# Fitting a minibinder to a phosphohydrolase-associated domain

The target is a phosphohydrolase-associated domain-containing protein from Flavobacteriaceae: MTALSNIRKAYKKLQYIVFDDKSILKKEIAGWEAIYGLLEIFVKASKSDSFIASGNNLESRLYKIISTSHRKVFEDIEKYKNDEYKTLQLIVDFISGMTDRYAIRLFQELKGIKI

The starting design is a 73-residue minibinder: NPPFESGGFTEEDLEEVLEWLREAFEEANPPELRLLEPVAAMLLSVVERNPEVPEEIREEARRLYEELRRALA

Backbone model:
Amino acid sequence: MTALSNIRKAYKKLQYIVFDDKSILKKEIAGWEAIYGLLEIFVKASKSDSFIASGNNLESRLYKIISTSHRKVFEDIEKYKNDEYKTLQLIVDFISGMTDRYAIRLFQELKGIKI
Amino acid sequence: NPPFESGGFTEEDLEEVLEWLREAFEEANPPELRLLEPVAAMLLSVVERNPEVPEEIREEARRLYEELRRALA
């Protein structure tokens, strides 16, 4: 998690700098914010025992948003003893494979953020 | 009244960002490298659009981004 912590710190400082610089396109900022917002949502949900479990709570529902192909590979690997690391790989693979448009739409839906 | 310094950032701000990104690059697994790339691109945008940025920092930002692109290839 050390790499993700440093990435988040760098992103937050740059986001602050960029908001004062009107030469950067707002869509690029929105895309970056969506990706890291989704990462935070899914990583926090993954710390709950309910995340992978069958259920109707928020964490289980977030897990099911991860595409079936990603989840199937993850669930077929029973021999991993450190599920936290493999769970992080699952989340990062899912989010890093998104287009900016998909990430923005999903983030808005999960946060209820509208124009 | 808007502060006269409100639109600025410092050389130290950029050096902190570079340090965090370099440390992240050294420790990142492949999925994390994919998340690192957009942040490195954002830094590059900032340094290329601001002529006041020292050339040493601009060169480091470009080098980091190119190393990331190669690692992701």

The site is mostly helical. The target's first helix presents small and hydrophobic residues, including A3, I7, A10 and L14, edged by N6, K9 and K13. Nearby lie its W32, L39 and V92 and a loop carrying S23 and I24. The binder meets this surface with its first two helices.

All structures and outcomes here are computed, so each gain or loss in binding is a prediction and not a measurement. Each candidate is built on, and compared with, the current lead, which is initially the starting design.

## The entry to helix 2 and its neighbours

What does A28->I + P31->Q do? The binder's loop residue A28 grazes target A3, and its P31, early in helix 2, rests on target V92. The pair is predicted to be deleterious, and no reliable binding arrangement emerges. The loop may lack room for isoleucine, or the helix may miss its rigid proline.

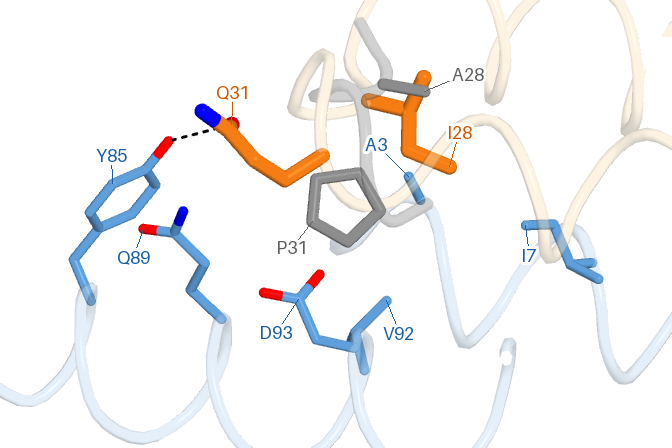
A28->I + P31->Q near target A3, Y85 and V92, with old side chains gray, new ones orange and target residues blue. In every panel, a dashed line is a polar contact in that particular model; the text goes by what most predictions agree on, which may be fewer bonds.

How does L35->I + R70->A fare? In binder helix 2, L35 lies against target L39 and V92 and makes a backbone hydrogen bond to target Y36. The binder's R70, in helix 3, has no lasting contact. These changes are predicted to be strongly beneficial, and both pass into the current lead.

Binder I35 gives up the hydrogen bond but adds target L4, I7 and L88 to its packing, while binder N29 now meets target Y85. Isoleucine branches close to the backbone, a shape that seems to suit this hydrophobic pocket. With A70 still off the interface, I35 is the likelier cause, although neither change is tested alone.

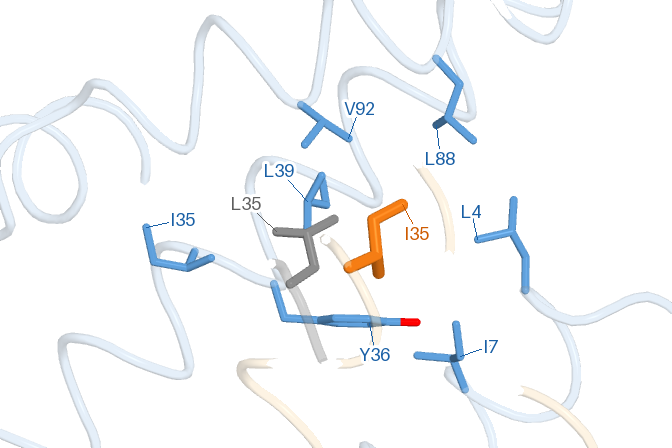
L35->I among target L4, I7, L39, L88 and V92.

What follows from L21->H + I35->P? The binder's L21, in helix 1, covers target A10, and its I35 fills the pocket just described. A strongly deleterious effect is predicted, with no dependable placement on the target. Histidine brings polarity to a nonpolar contact, while proline shrinks the pocket residue and may distort helix 2.

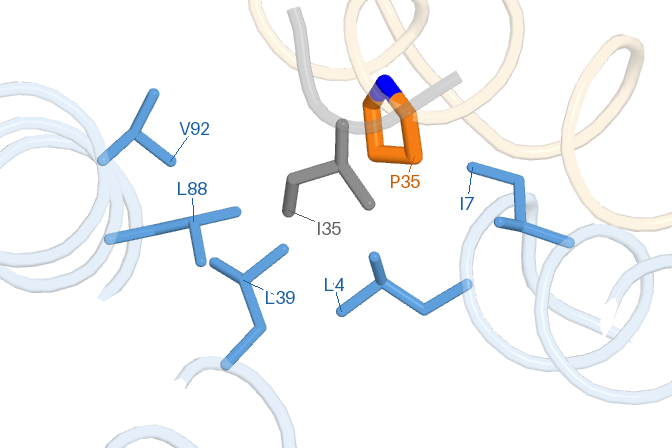
I35->P laid onto the earlier design's pose, beside target I7, L39 and V92.

What about A24->V + E32->D? Binder A24, in helix 1, sits against target A3 and I7, and binder E32, in helix 2, leans on target L4. This candidate is predicted to be highly deleterious, and its position is uncertain. Valine may crowd a close approach between helices, and aspartate has less carbon chain to lay against a leucine.

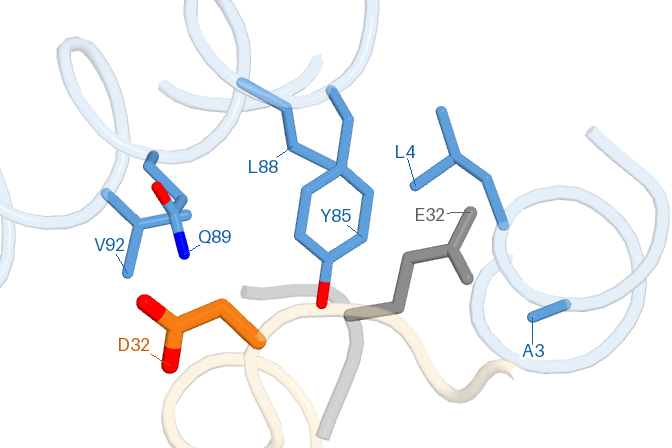
E32->D near target A3, L4 and L88.

Where does I35->V + P38->A lead? Binder I35 occupies the hydrophobic pocket, and P38, a turn further along, only brushes target W32. The combination is predicted to be neutral, so the current lead stays. Binder V35 retains only target I7 and L39, and A38 makes no persistent contact. Valine keeps isoleucine's branching, and new packing of binder E32 on target A3 and binder V39 on target I7 may offset its shorter reach.

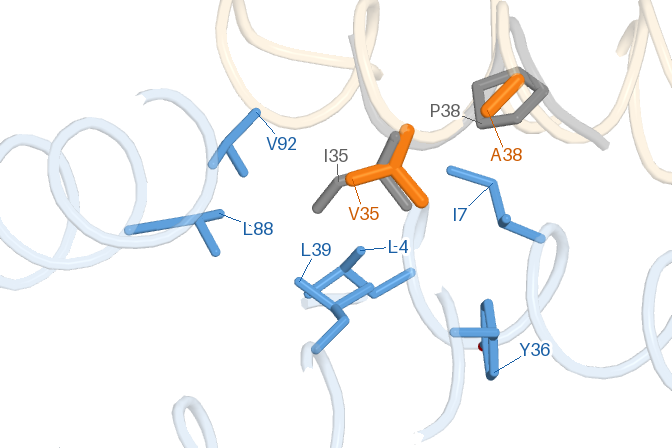
I35->V + P38->A, with target I7, Y36, L39 and V92.

What is the effect of E23->N + P31->F? In helix 1, binder E23 hydrogen-bonds to target N6, while binder P31 now nestles against target Y85, L88 and Q89. The changes are predicted to be strongly deleterious and yield no trustworthy complex. Asparagine may be too short for the hydrogen bond, and phenylalanine may be a poor substitute for proline's compact ring.

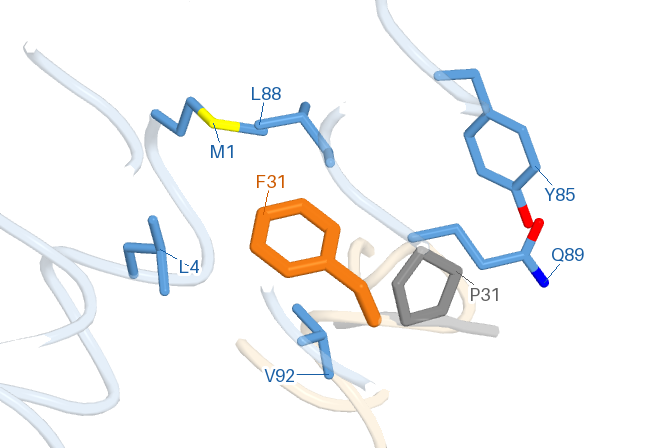
P31->F near target Y85, L88, Q89 and V92.

## Along helix 2 and across to helix 1

How does R34->K + S45->F compare? The binder's R34 lies on target V92, forms a salt bridge with D93 and hydrogen-bonds to S96. Further down helix 2, its S45 touches target W32. The pair is predicted to be deleterious.

Binder K34 keeps the packing and salt bridge but loses the bond to target S96, plausibly because lysine lacks arginine's broad, multi-donor tip. Binder F45 spreads over target I24, E28 and W32, yet the binder's R49 loses its salt bridge to E28 and its N50 loses a hydrogen bond to target D21. The added bulk may displace these polar links.

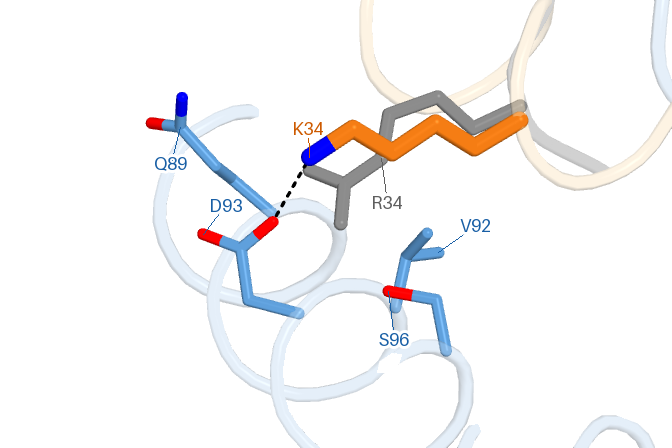
R34->K beside target V92, D93 and S96.

What comes of P31->E + I35->L? Binder P31 contacts target Y85, L88 and Q89, and binder I35 sits in the adjoining pocket. The prediction is strongly deleterious, without a credible docked structure. Restoring leucine probably surrenders the earlier gain in fit, and glutamate puts a charge against a largely nonpolar patch.

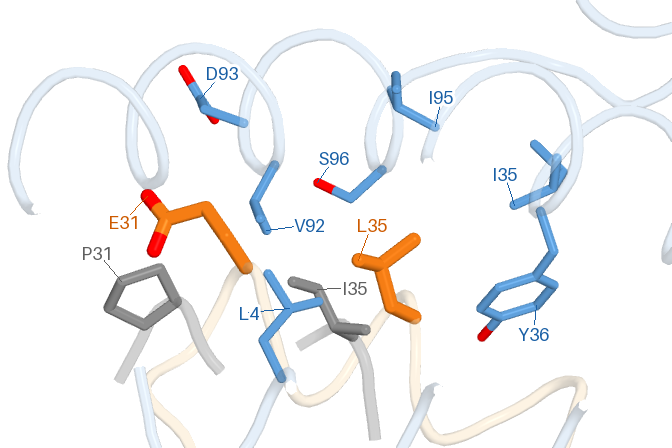
P31->E + I35->L, with target L4, Y36, V92 and D93.

What happens with A28->Q + R49->F? Binder A28 skims target A3, while binder R49, at the end of helix 2, lies on target S23 and pairs with target E28. This is predicted to be highly deleterious, and the binder finds no convincing position. Phenylalanine cannot form the salt bridge, though the larger loop residue may also contribute.

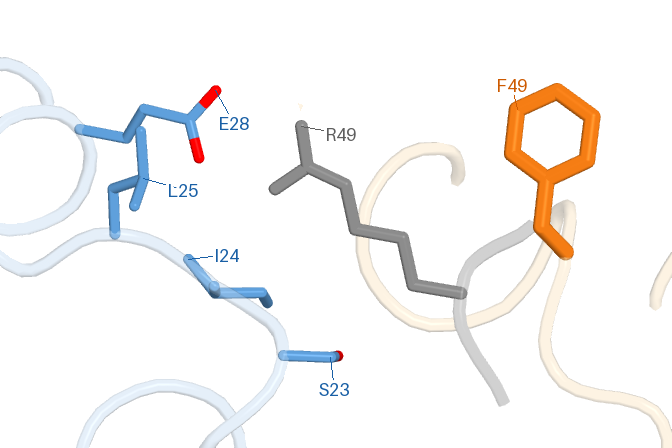
R49->F laid onto the earlier design's pose, near target S23, I24 and E28.

How does L14->G + P31->L turn out? The binder's L14, in helix 1, hardly reaches target I17, and its P31 sits on target Y85, L88 and Q89. A strongly deleterious result is predicted. Binder L31 keeps those partners and adds target V92, but binder R34 slips off V92 and binder I35 off target L88. G14 makes no regular contact. Glycine may destabilize helix 1, and leucine may disturb its neighbours' packing.

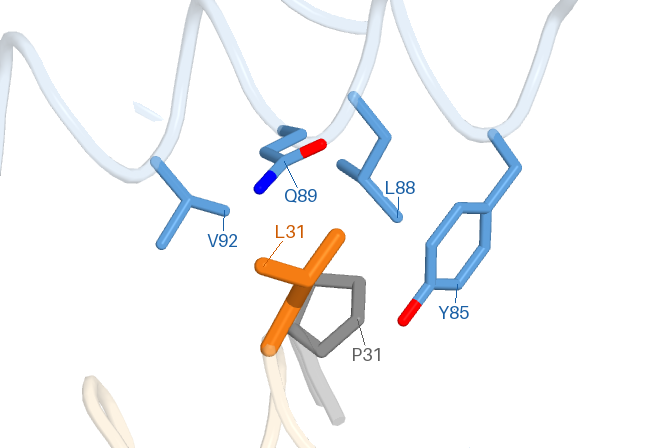
P31->L against target Y85, L88, Q89 and V92.

What does E23->D + A24->L bring? Binder E23 bonds to target N6, and binder A24 fits against target A3 and I7. These changes are predicted to be strongly deleterious, leaving the binding arrangement unresolved. Like valine, leucine may be too large at position 24, and aspartate shortens the reach toward N6.

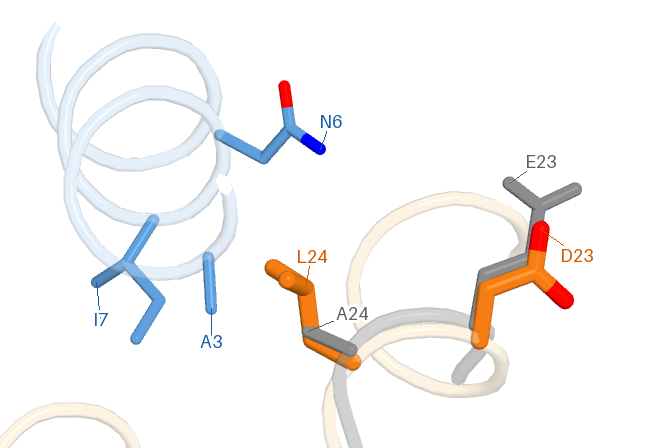
E23->D + A24->L facing target A3, N6 and I7.

And E32->L + L43->V? Both lie in binder helix 2, with E32 on target L4 and L43 on target L14. The candidate is predicted to be deleterious. Both contacts survive and binder L32 also reaches target L88, but binder I35 loses target I7 and L88. Extra packing at the rim may come at the pocket's expense, or the smaller valine may cover L14 less well.

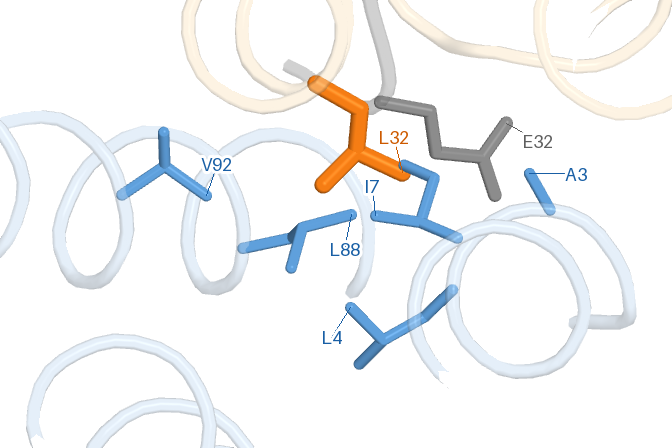
E32->L near target L4, I7 and L88.

What results from E23->L + N50->G? Binder E23 hydrogen-bonds to target N6, and binder N50, in the loop after helix 2, does the same with target D21. The effect is predicted to be deleterious. Binder L23 merely grazes N6, and G50 has no stable partner. Neither new residue can make a side-chain hydrogen bond, which probably accounts for the decline.

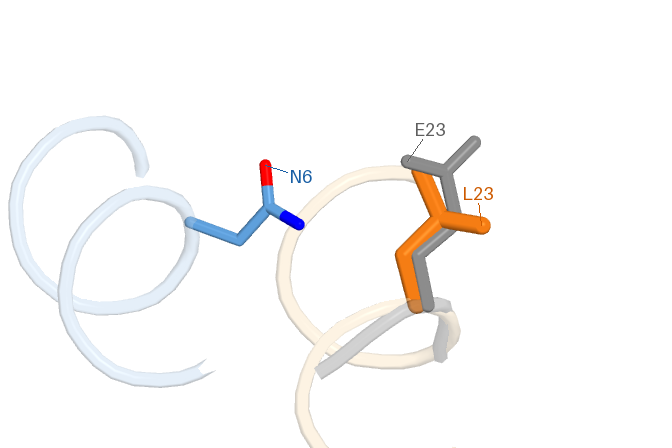
E23->L beside target N6.

How does G8->A + L43->K do? Binder G8 lies in a loop with no consistent target contact, and binder L43 rests on target L14. The pair is predicted to be highly deleterious, and no reliable complex forms in the prediction. Burying lysine's charge against a leucine is the likelier problem, although alanine could also restrict the loop.

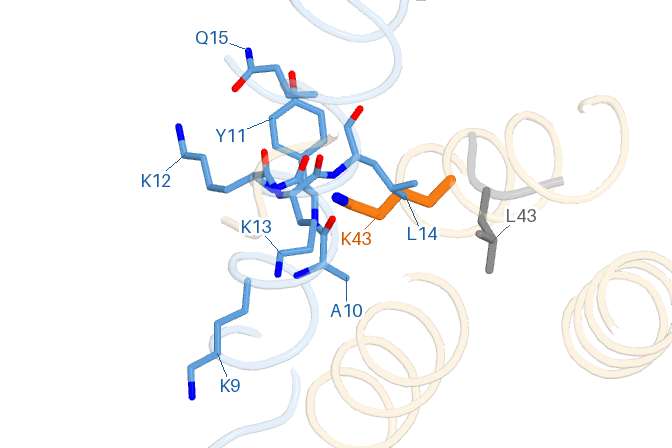
L43->K laid onto the earlier design's pose, near target A10, Y11 and L14.

## Helix 1 opposite the target's K9 and A10

What does W20->Y + N29->S do? The binder's W20 spans target N6, K9, A10 and K13, and its loop residue N29 touches target Y85. These changes are predicted to be beneficial, and both join the current lead.

Binder Y20 covers just target K9 and A10, and S29 stays on Y85. Binder A24 gains target N6, binder E32 gains target L88, and binder P38 makes a backbone hydrogen bond to target W32. The bond from binder E23 to N6 disappears, so it is evidently dispensable here. A smaller ring may let the helices settle better, but serine's share cannot be separated out.

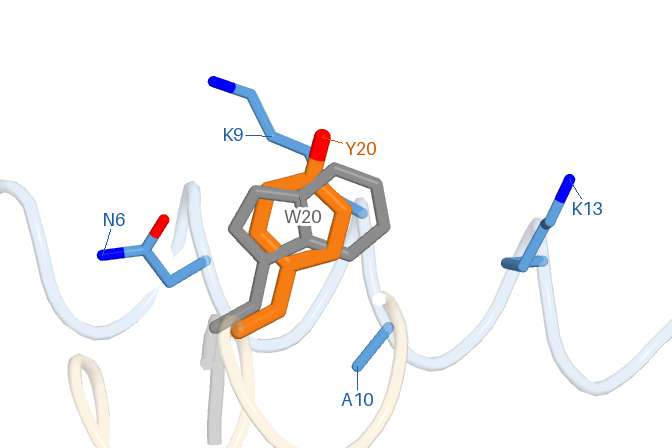
W20->Y opposite target N6, K9, A10 and K13.

What follows from Y20->W + L21->M? Binder Y20 lies on target K9 and A10, and binder L21 also touches A10. The outcome is predicted to be strongly deleterious. Tryptophan regains target N6 and K13, and methionine keeps A10, but the binder's A24 loses N6, its P38 loses the bond to target W32, and its M42 leaves target I24. This fits the idea that tryptophan alters the seating, though flexible methionine may add to the cost.

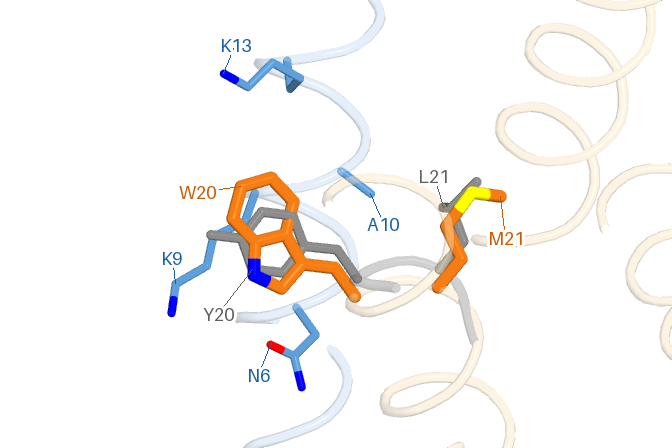
Y20->W + L21->M, with target N6, K9, A10 and K13.

Where does Y20->L + E27->G leave things? Binder Y20 covers target K9 and A10, and binder E27, at the end of helix 1, hydrogen-bonds to target T2. This pair is predicted to be highly deleterious. Binder L20 touches target N6, K9 and A10, while G27 loses the bond and only skirts target A3. The binder's A24, P38 and M42 shed the same contacts as in the previous candidate. Being smaller than tryptophan may not suffice at position 20, and glycine may also fray the helix.

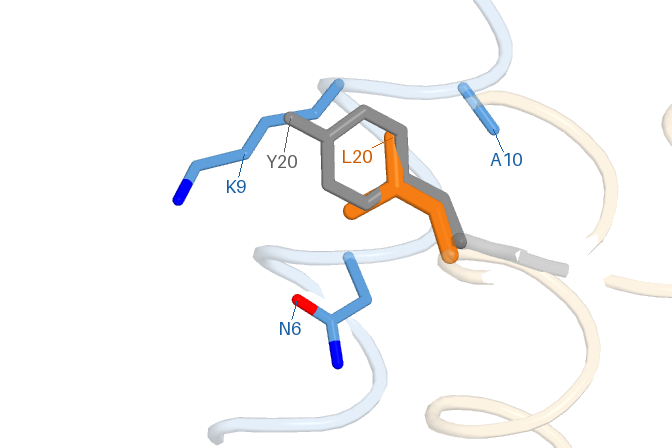
Y20->L beside target N6, K9 and A10.

## What the target wants

The best design carries W20->Y + N29->S + L35->I + R70->A, together predicted to be strongly beneficial relative to the start: NPPFESGGFTEEDLEEVLEYLREAFEEASPPELRILEPVAAMLLSVVERNPEVPEEIREEARRLYEELRAALA

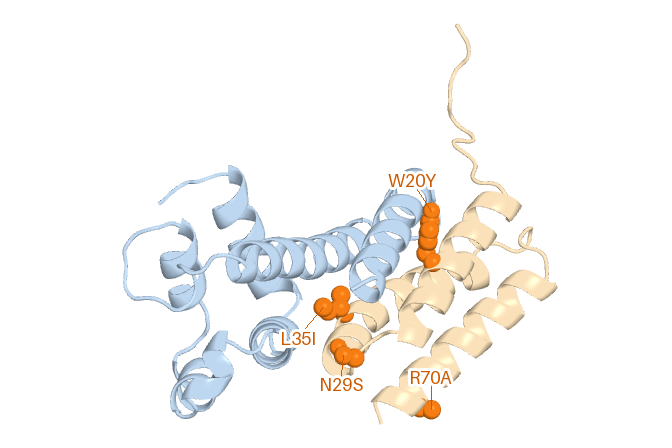
The whole final complex, with the target pale blue, the binder pale orange and side chains that differ from the start as orange spheres.

The predictions favor isoleucine at binder position 35, in the pocket formed by target I7, L39, L88 and V92, with valine apparently tolerated. Beside it, they favor compact P31 against target Y85, L88 and Q89. Along the target's first helix, the preferred binder residues are tyrosine at 20, a small alanine at 24 and leucines at 21 and 43, with V17, V39 and M42 completing the hydrophobic face.

Around the edge, the predictions favor keeping the binder's polar partners: R34 for target D93 and S96, R49 for target E28, N50 for target D21 and E27 for target T2. The binder's D13 and E16 also pair with target K13, though neither is varied.

They disfavor replacing the binder's P31, adding bulk at 24 or 28, placing charge or polarity on the hydrophobic face, and putting glycine into helix 1 or proline at 35. Because the changes come in pairs, each single-position preference remains an inference.